The target is 5-formyltetrahydrofolate cyclo-ligase from Pseudomonadota.

Target sequence: MNTHHLRKQLRQQRLRLSKRHRNRAAYQARRGLNRLQHPALTGKNVKIGIFADAFGEMPTQPLMDWARQRGYGIYLPVVTGKHQPLVFIEFSQKTWRQSRLPRHPLGMRQPEQGKMVKVAALDVVFMPLVAADKIGNRMGMGGGYYDRTLAKAKNKPLKIGWAYDFQLVDKLDSNPWDIKLDALITPSKLWIFRRYLVSKQ

Starting nanobody, numbered sequentially along the chain: QVQLVESGGGLVQPGGRLRLSCAASGFIFAVAAMQWYRQSPGTERELVAAISAAELATDYGDSVKGRFTISRDNAKTTVYLEMNSLKPEDTATYYCSAKFIFTTYWGRGTQVTVSS

Predicted starting complex, target first:
């Protein structure tokens, strides 16, 4: 099955899910978040890149709530230009409140401009994907933004996929320059692709 | 206060072109997914086009694929819909929509009429 056919098939399958199914899947995936153990999550001022879900992607609200509950800084990806690396903007308290409420009389006068950082400042990045395989290859939407952004980011940030179980396939074609995932969180499981010392019980 | 203001609608002959714009304010535009919907009288709103904040991924309704193009300019906080090869069936009120993290905002709409 070629890359274009697989991408189209999985995007359509994702779009057909009900809102109830998508939300349930994201809450089930919290088990993998709670089992995630890595030195990158133990420092002061841990900074997490998290995308805002779209196109039937698994909702990221439980992921953002998980990060908030732990005091992690949340940063969202921003496109600055076609073919340019992503930068990340801080998801502040005011931005969080605005995003959860349709309107708030006191909080809607002017949105606070969050701090922008390059990917090298992040400890962990949660990445969207159309597909992943069992060795950590990732298929995105085809724009190459995450691959371009992470091309020089060898050991930091930790790269974690956030997806439904059906998006895990047997094999994806890859190029040497494609960025691999370190882990994938799905509703059923935390998938580890890079060798770590992980204290799991 | 969140505002989404559509412009660029109007009357056009079949085969013609229009460019819709949606000026956004009151939220961080760069992190929002942006969408165009349309609605004809007596029908439900249907998705026309969407563009993500990350990766600038796009998706289109089947009836407009190849004819319409969505784009965004984060510096101008504006989303666009280029409409080519317009057909009478494209006649509708076109609405700009923003999904800002967990909240969806809607514009008032702009009328597009394709008639000879």
């Amino acid at each position: 099955m070629n890359t274009h056919h697989l991408r189209k098939q999985l995007r359509q399958q994702r779009l057909r899910l009900s809102k109830r199914h998508r939300n349930r899947a994201a809450y089930q995936a919290r088990r993998g978040l709670n089992r995630l153990q890595h030195p990158a999550l133990t420092g002061k001022n841990v900074k997490i890149g998290i995308f805002a879900d779209a196109f039937g992607e698994m909702p990221t609200q439980p992921l953002m709530d998980w990060a908030r509950q732990r005091g992690y800084g949340i940063y969202l990806p921003v496109v600055t230009g076609k073919h340019q690396p992503l930068v990340f903007i801080e998801f502040s308290q005011k931005t969080w409140r605005q995003s959860r409420l349709p309107r708030h009389p006191l909080g809607m006068r002017q949105p606070e401009q969050g701090k922008m950082v390059k990917v090298a400042a992040l400890d962990v990045v949660f990445m969207p994907l159309v597909a992943a395989d069992k060795i950590g290859n990732r298929m995105g939407m085809g724009g190459g933004y995450y691959d371009r952004t992470l091309a020089k980011a060898k050991n930091k940030p930790l790269k974690i996929g956030w997806a439904y179980d059906f998006q895990l396939v047997d094999k994806l074609d890859s190029n040497p320059w494609d960025i691999k995932l370190d882990a994938l969180i799905t509703p059923s499981k935390l998938w580890i692709f890079r060798r770590y010392l992980v204290s799991k019980q | 206060q969140v505002q989404l203001v559509e412009s660029g609608g109007g009357l056009v002959q079949p085969g013609g072109r229009l460019r819709l714009s949606c000026a956004a304010s009151g939220f961080i535009f760069a992190v929002a997914a942006m969408q165009w919907y349309r609605q004809s009288p007596g029908t439900e709103r249907e998705l026309v086009a969407a563009i993500s904040a990350a990766e600038l991924a796009t998706d289109y309704g089947d009836s407009v694929k190849g004819r319409f193009t969505i784009s965004r300019d984060n510096a101008k906080t504006t989303v666009y819909l280029e409409m080519n090869s317009l057909k009478p069936e494209d006649t509708a009120t076109y609405y700009c929509s923003a999904k800002f993290i967990f909240t969806t905002y809607w514009g008032r709409g702009t009328q597009v009429t394709v008639s000879s």

All structures here are predictions, and every effect on binding is a computed judgment of the modelled interface, with nothing measured.

The first mutant carried F102Q in CDR3, where the phenylalanine had lain against Q61, M64 and R100 of the target. The modelled interface improved, and the change was kept. The glutamine touched only Q61, but the nanobody settled into a new position, in which its F100 left target S99 for A52 and L76, and its I101 also reached A52. A slimmer, polar side chain probably suited the neighbourhood of Q61 and let the adjacent hydrophobic residues seat themselves better.

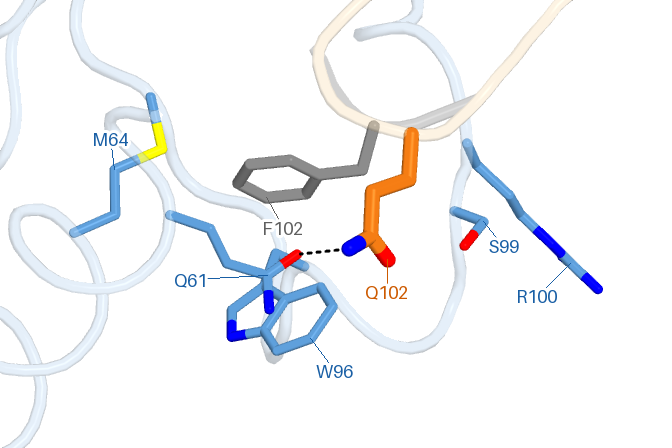
F102Q near target Q61, M64 and R100, with the old side chain in gray, the new one in orange and the target's residues in blue. Each close-up shows one of several predicted models, with close polar atoms joined by dashes; the text follows the consensus of the predictions, so the two can differ.

F27D replaced a CDR1 phenylalanine that rested on target L101. This mutant ranked lower than the best design so far and was dropped. The aspartate lay against target R109 instead, without forming a salt bridge. Giving up a hydrophobic contact for a charged group that is costly to desolvate was the likely penalty.

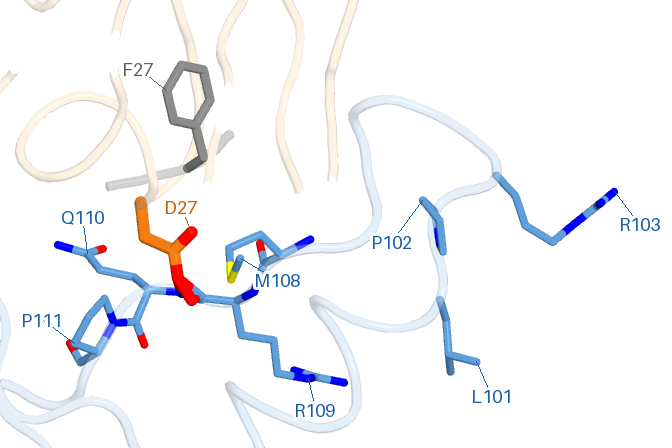
F27D with target L101, P102 and R109.

The next mutant combined G26S in CDR1, I51V in CDR2 and F100Y in CDR3. G26 had only grazed target R103, and I51 target F55, whereas F100 sat among target A52, L76, F91, L101 and P102. The result was a large predicted loss, and none of the changes was kept. S26 found no lasting partner and V51 still just brushed F55. The nanobody moved, bringing its F27 onto target I89, and Y100 retained only L76 and F91. A hydroxyl in that largely apolar site was a plausible culprit, although the three changes could not be separated here.

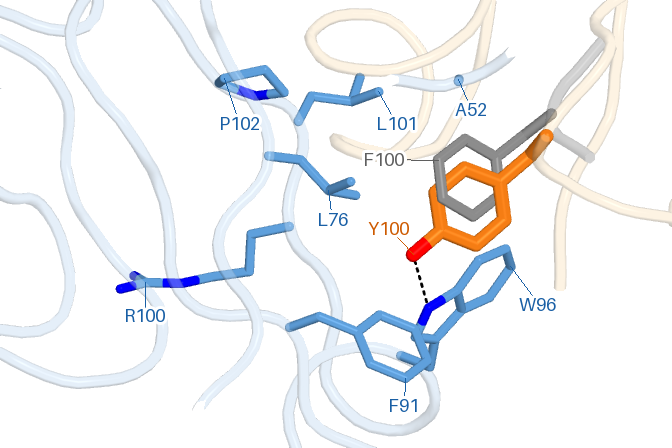
F100Y among target A52, L76, F91, L101 and P102.

A33F put a large ring at a CDR1 position where alanine had made no consistent contact with the target. It gave a better predicted binder and was carried forward alongside F102Q. The new phenylalanine lay against A54 and F55 in a target loop, presumably covering hydrophobic surface that a methyl group was too short to reach.

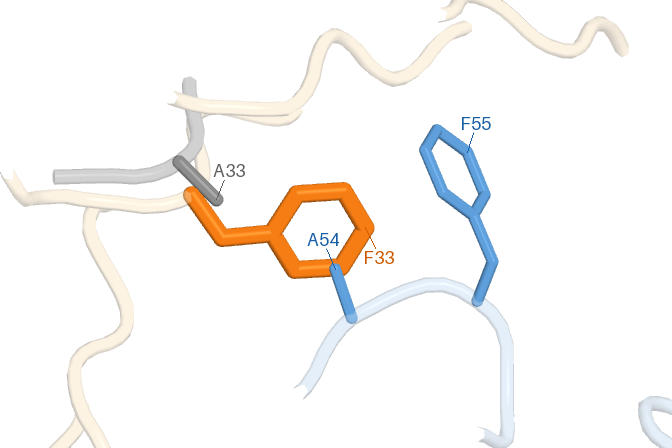
A33F beside target A54 and F55.

I28L, also in CDR1, moved the branch point of a side chain that leaned on target P102. The ranking hardly moved, so isoleucine stayed. The leucine touched target I89, and its backbone formed a hydrogen bond with the backbone of P102. Apparently one arrangement was worth about as much as the other, and either aliphatic shape could be accommodated.

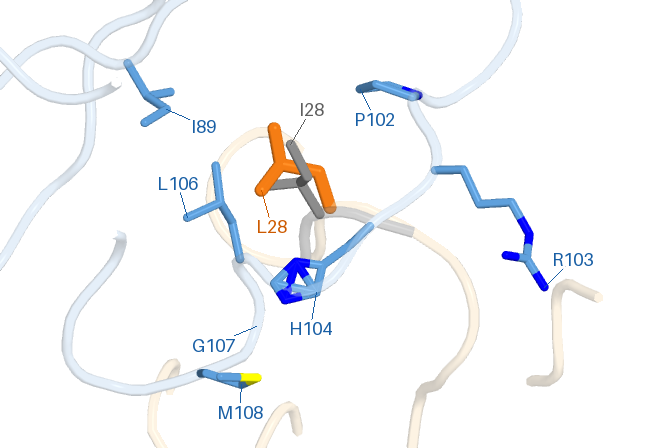
I28L with target I89 and P102.

F27I, L56Y and I101D were then made together, one in each CDR. F27 had been in contact with target L101, L56 with V79, and I101 with A52, Q61 and M64. The modelled interface deteriorated sharply, and the mutant was discarded. In the altered pose, I27 only skimmed target W96, Y56 remained on V79, and the nanobody's I28 met T95. D101 had left the isoleucine's partners to lie against target W96 and form a salt bridge with R97. That ion pair seemed poor compensation for the hydrophobic contacts lost at 27 and 101, but no single change could be blamed.

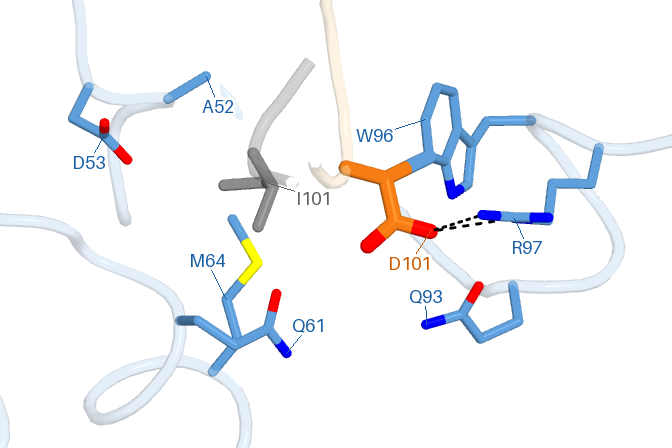
I101D with target A52, Q61, M64, W96 and R97.

G26S was next tested alone, at a glycine that made only glancing contact with target P102, R103 and H104. It was predicted to be harmless but no help, and was not adopted. The serine brushed target W96 and L101. As the nanobody moved, its F27 picked up target I89 and P111 and its L56 picked up Y145, while its A57 lost F55. This suggested that the earlier loss with G26S owed more to F100Y, I51V or the combination than to the serine itself.

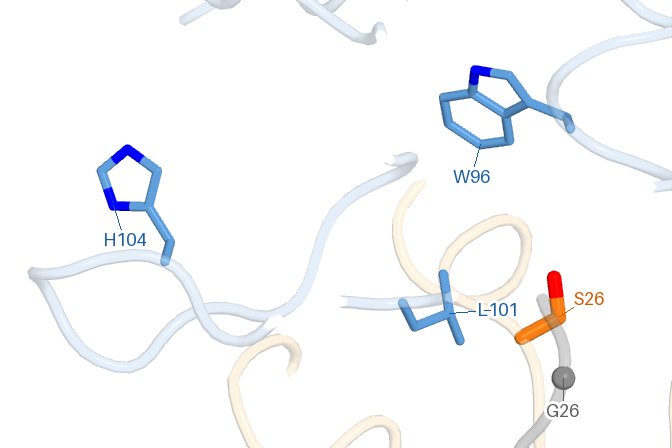
G26S near target W96, L101 and H104.

D59E lengthened an acidic CDR2 side chain that, in the best design so far, lay against target F55. The mutant ranked about level with that design, and aspartate was retained. The glutamate kept F55 and also reached target R11, forming a salt bridge. Aspartate had made the same bridge in the starting model, so either acid could probably reach the arginine, and the extra methylene added little.

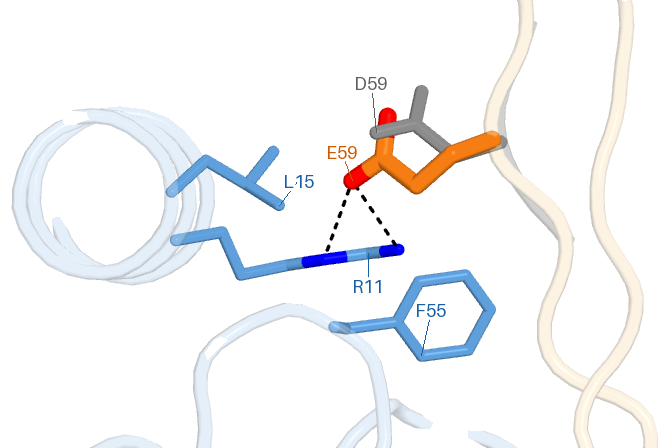
D59E with target R11, L15 and F55.

Another mutant brought together V31A in CDR1, A53G in CDR2 and K99Y in CDR3. V31 had rested on target L76, and A53 was at the very edge of V79. K99, which formed a salt bridge with target D53 in the starting model, no longer had a reliable partner. The combination was a predicted gain, and all three changes joined the best design so far. A31 kept L76 and G53 stayed marginal to V79, while Y99 lay against target D53 and hydrogen-bonded to it.

The nanobody also repositioned, so that its I28 reached target L76 and F91 and its Q102 hydrogen-bonded to N23. In exchange, its A57 left target F55 and the backbone of its T58 lost a hydrogen bond to R11. The tyrosine may have engaged D53 more steadily than a flexible lysine, and the smaller residues may have allowed a closer approach, but the credit belonged to the set.

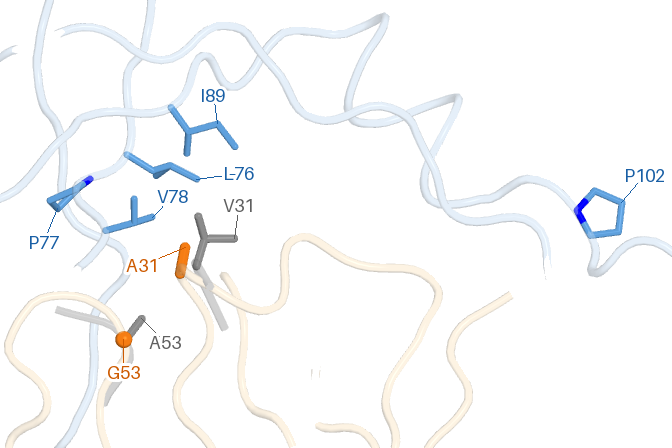
V31A and A53G near target L76, P77 and V78.

F100M exchanged the CDR3 ring that sat against target A52, L76 and F91 for a flexible, still hydrophobic chain. The change was predicted to be harmful and was rejected. Methionine held no stable contact with the target, and relief of an unfavourable approach between the nanobody's E55 and target E57 did not make up for that. Hydrophobicity alone appeared insufficient here, with the site probably favouring the flat, rigid shape of a phenyl ring.

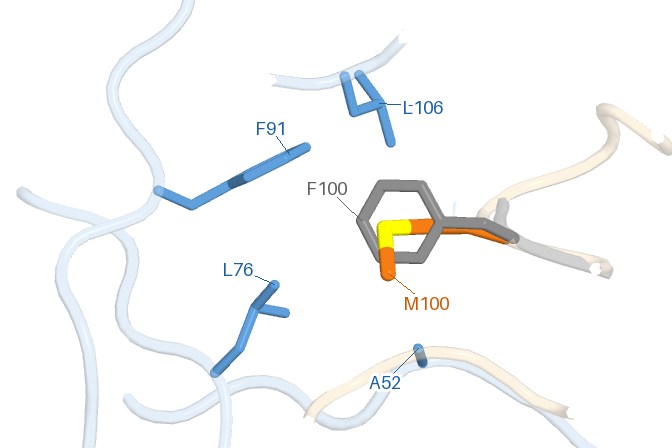
F100M with target A52, L76 and F91.

A54L and E55Y in CDR2 were combined with Q102Y in CDR3. The nanobody's A54 had touched target P77, and its E55 had lain against Y146, close to the like charge of E57. Q102 had hydrogen-bonded to target N23 while contacting P59 and Q61. This was a far poorer predicted binder, and it was set aside. The nanobody could not be placed with confidence, so there were no new contacts to interpret. All three side chains had grown, which made crowding possible, and the glutamine's amide was gone, but the cause remained unresolved.

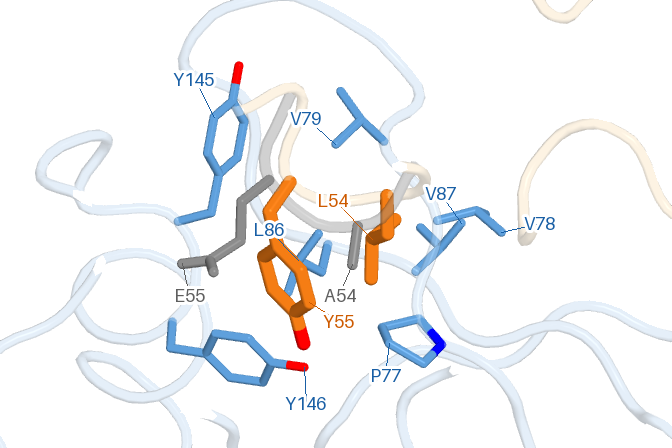
E55Y and A54L, with the mutant laid onto the earlier design's pose, near target P77, V79, Y145 and Y146.

The following mutant contained S52T in CDR2 with F100N and Q102F in CDR3. S52 had been against target F55, F100 against A52, L76 and F91, and Q102 against N23, P59 and Q61. It ranked far lower and was also discarded. Again the prediction gave no trustworthy placement. A small polar asparagine would be an unlikely substitute for the ring at 100, given the result with methionine, though its effect could not be disentangled from the other two.

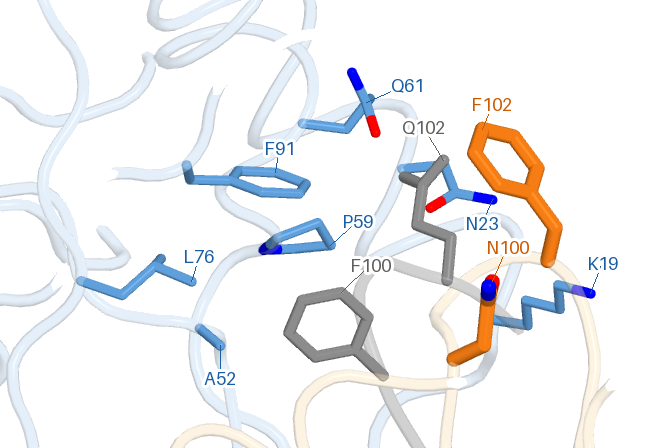
Q102F and F100N, with the mutant laid onto the earlier design's pose, near target N23, A52, P59, Q61, L76 and F91.

Q102F was then made by itself, restoring the starting residue in place of the glutamine that touched target P59 and Q61 and hydrogen-bonded to N23. The modelled interface deteriorated badly, so glutamine stayed. The ring found target T60, Q61, M64 and W96, but the hydrogen bond was gone and the nanobody was displaced. Its I28 lost target L76, its F100 lost A52 and its I101 lost Q61. As the first mutant had suggested, a ring here seemed to make its own contacts at the expense of the surrounding ones. It could also have accounted for much of the preceding loss.

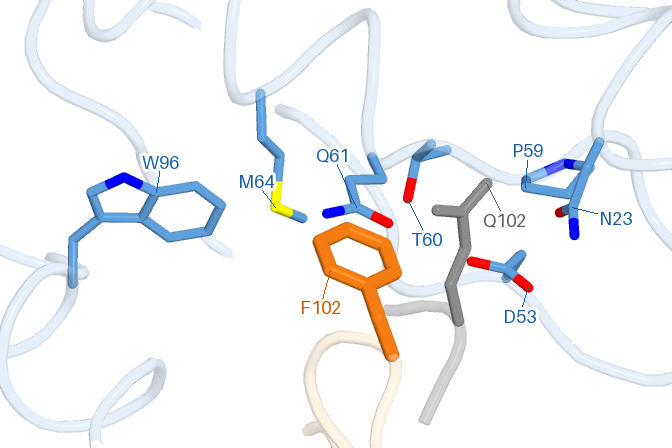
Q102F with target N23, P59, T60, Q61, M64 and W96.

G26D introduced a charge at the CDR1 glycine, which by then only grazed target S99. The change was predicted to be neutral and was not taken up. The aspartate lay against target W96, while the nanobody's F27 gained I89 and P111 and its L56 gained Y145, just as with serine. Position 26 thus looked peripheral and tolerant, and the contacts did not explain why these additions brought no benefit.

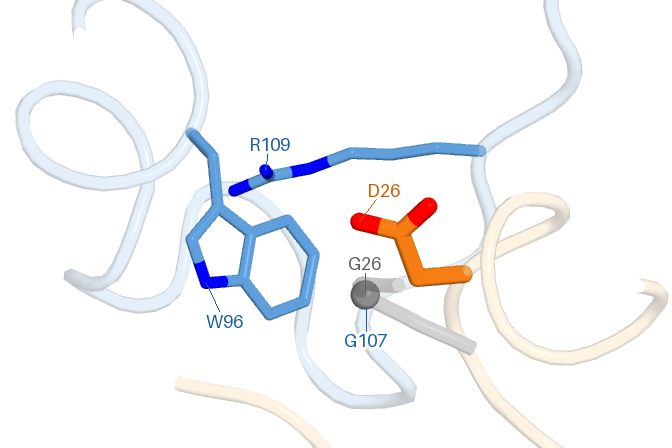
G26D, with the old binder laid onto the new pose, near target W96, G107 and R109.

F33L swapped the CDR1 ring on target A54 and F55 for an aliphatic side chain. The predicted interface was about as good as before, and phenylalanine was retained. Leucine contacted the same residues. Since alanine had done less well, this position probably needed enough hydrophobic bulk to reach the loop, with no particular need for aromaticity.

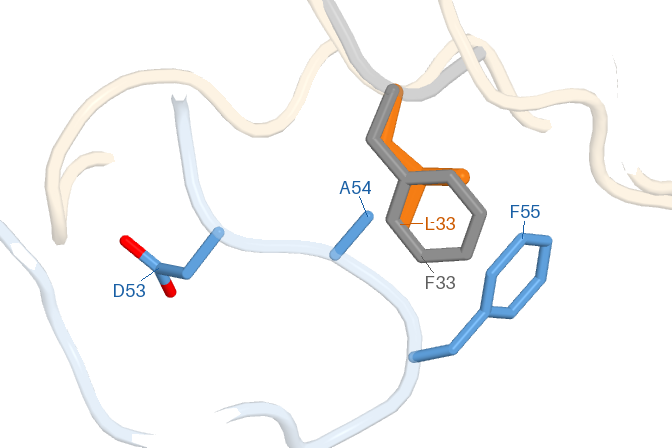
F33L beside target D53, A54 and F55.

L56V shortened the CDR2 side chain that rested on target V79. The mutant ranked lower, and leucine stayed. Valine still touched V79, and the nanobody's F100 even gained target W96, so the contacts offered no clear explanation. A shorter, β-branched residue may have covered V79 less well or strained the loop.

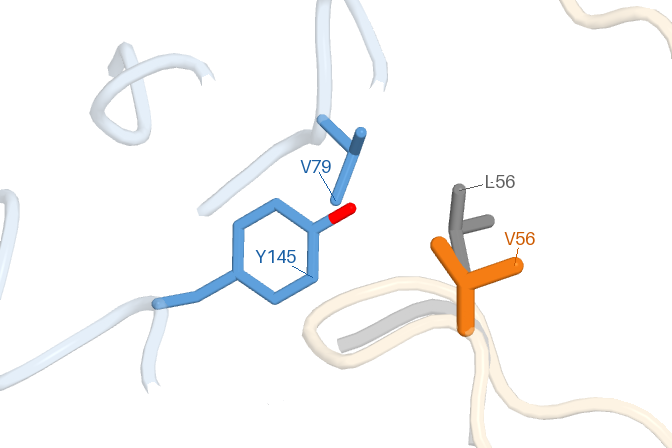
L56V with target V79 and Y145.

The best design overall carried V31A, A33F, A53G, K99Y and F102Q. It ranked far higher than the starting nanobody, and its interface was predicted with confidence.

Final sequence: QVQLVESGGGLVQPGGRLRLSCAASGFIFAAAFMQWYRQSPGTERELVAAISGAELATDYGDSVKGRFTISRDNAKTTVYLEMNSLKPEDTATYYCSAYFIQTTYWGRGTQVTVSS

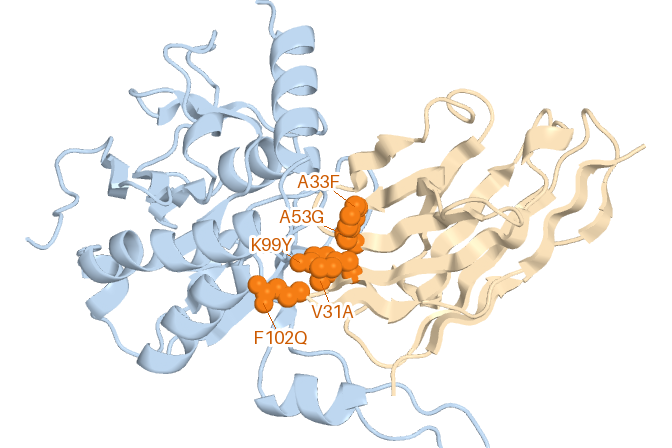
The final complex, with the target in pale blue, the nanobody in pale orange and the side chains that differ from the start as orange spheres.

Taken together, the predictions favoured a binder that covered two hydrophobic areas of this target. At target L76 and F91 they favoured phenylalanine at nanobody position 100, which also reached A52, supported by an aliphatic residue at 28. At target A54 and F55 they favoured a bulky hydrophobe at 33, either phenylalanine or leucine, with the nanobody's small A50 and S52 also against F55. Leucine was preferred to valine at 56, over target V79, and the nanobody's I101 remained on Q61 and M64.

Around these areas, the clearest predicted preference was for glutamine at 102, facing target N23, P59 and Q61. Either acid served at 59, near target R11. Tyrosine at 99, hydrogen-bonded to target D53, was favoured as part of a set with alanine at 31 and glycine at 53, while position 26 accepted glycine, serine or aspartate.

The predictions argued against phenylalanine at 102, methionine at 100, aspartate at 27 and valine at 56. Tyrosine at 102, polar groups at 100, aspartate at 101 and larger residues at 54 and 55 were also suspect, but appeared only in combinations. Extra contacts, even a salt bridge, did not reliably raise predicted binding, and the favoured designs were those that kept the main hydrophobic side chains seated.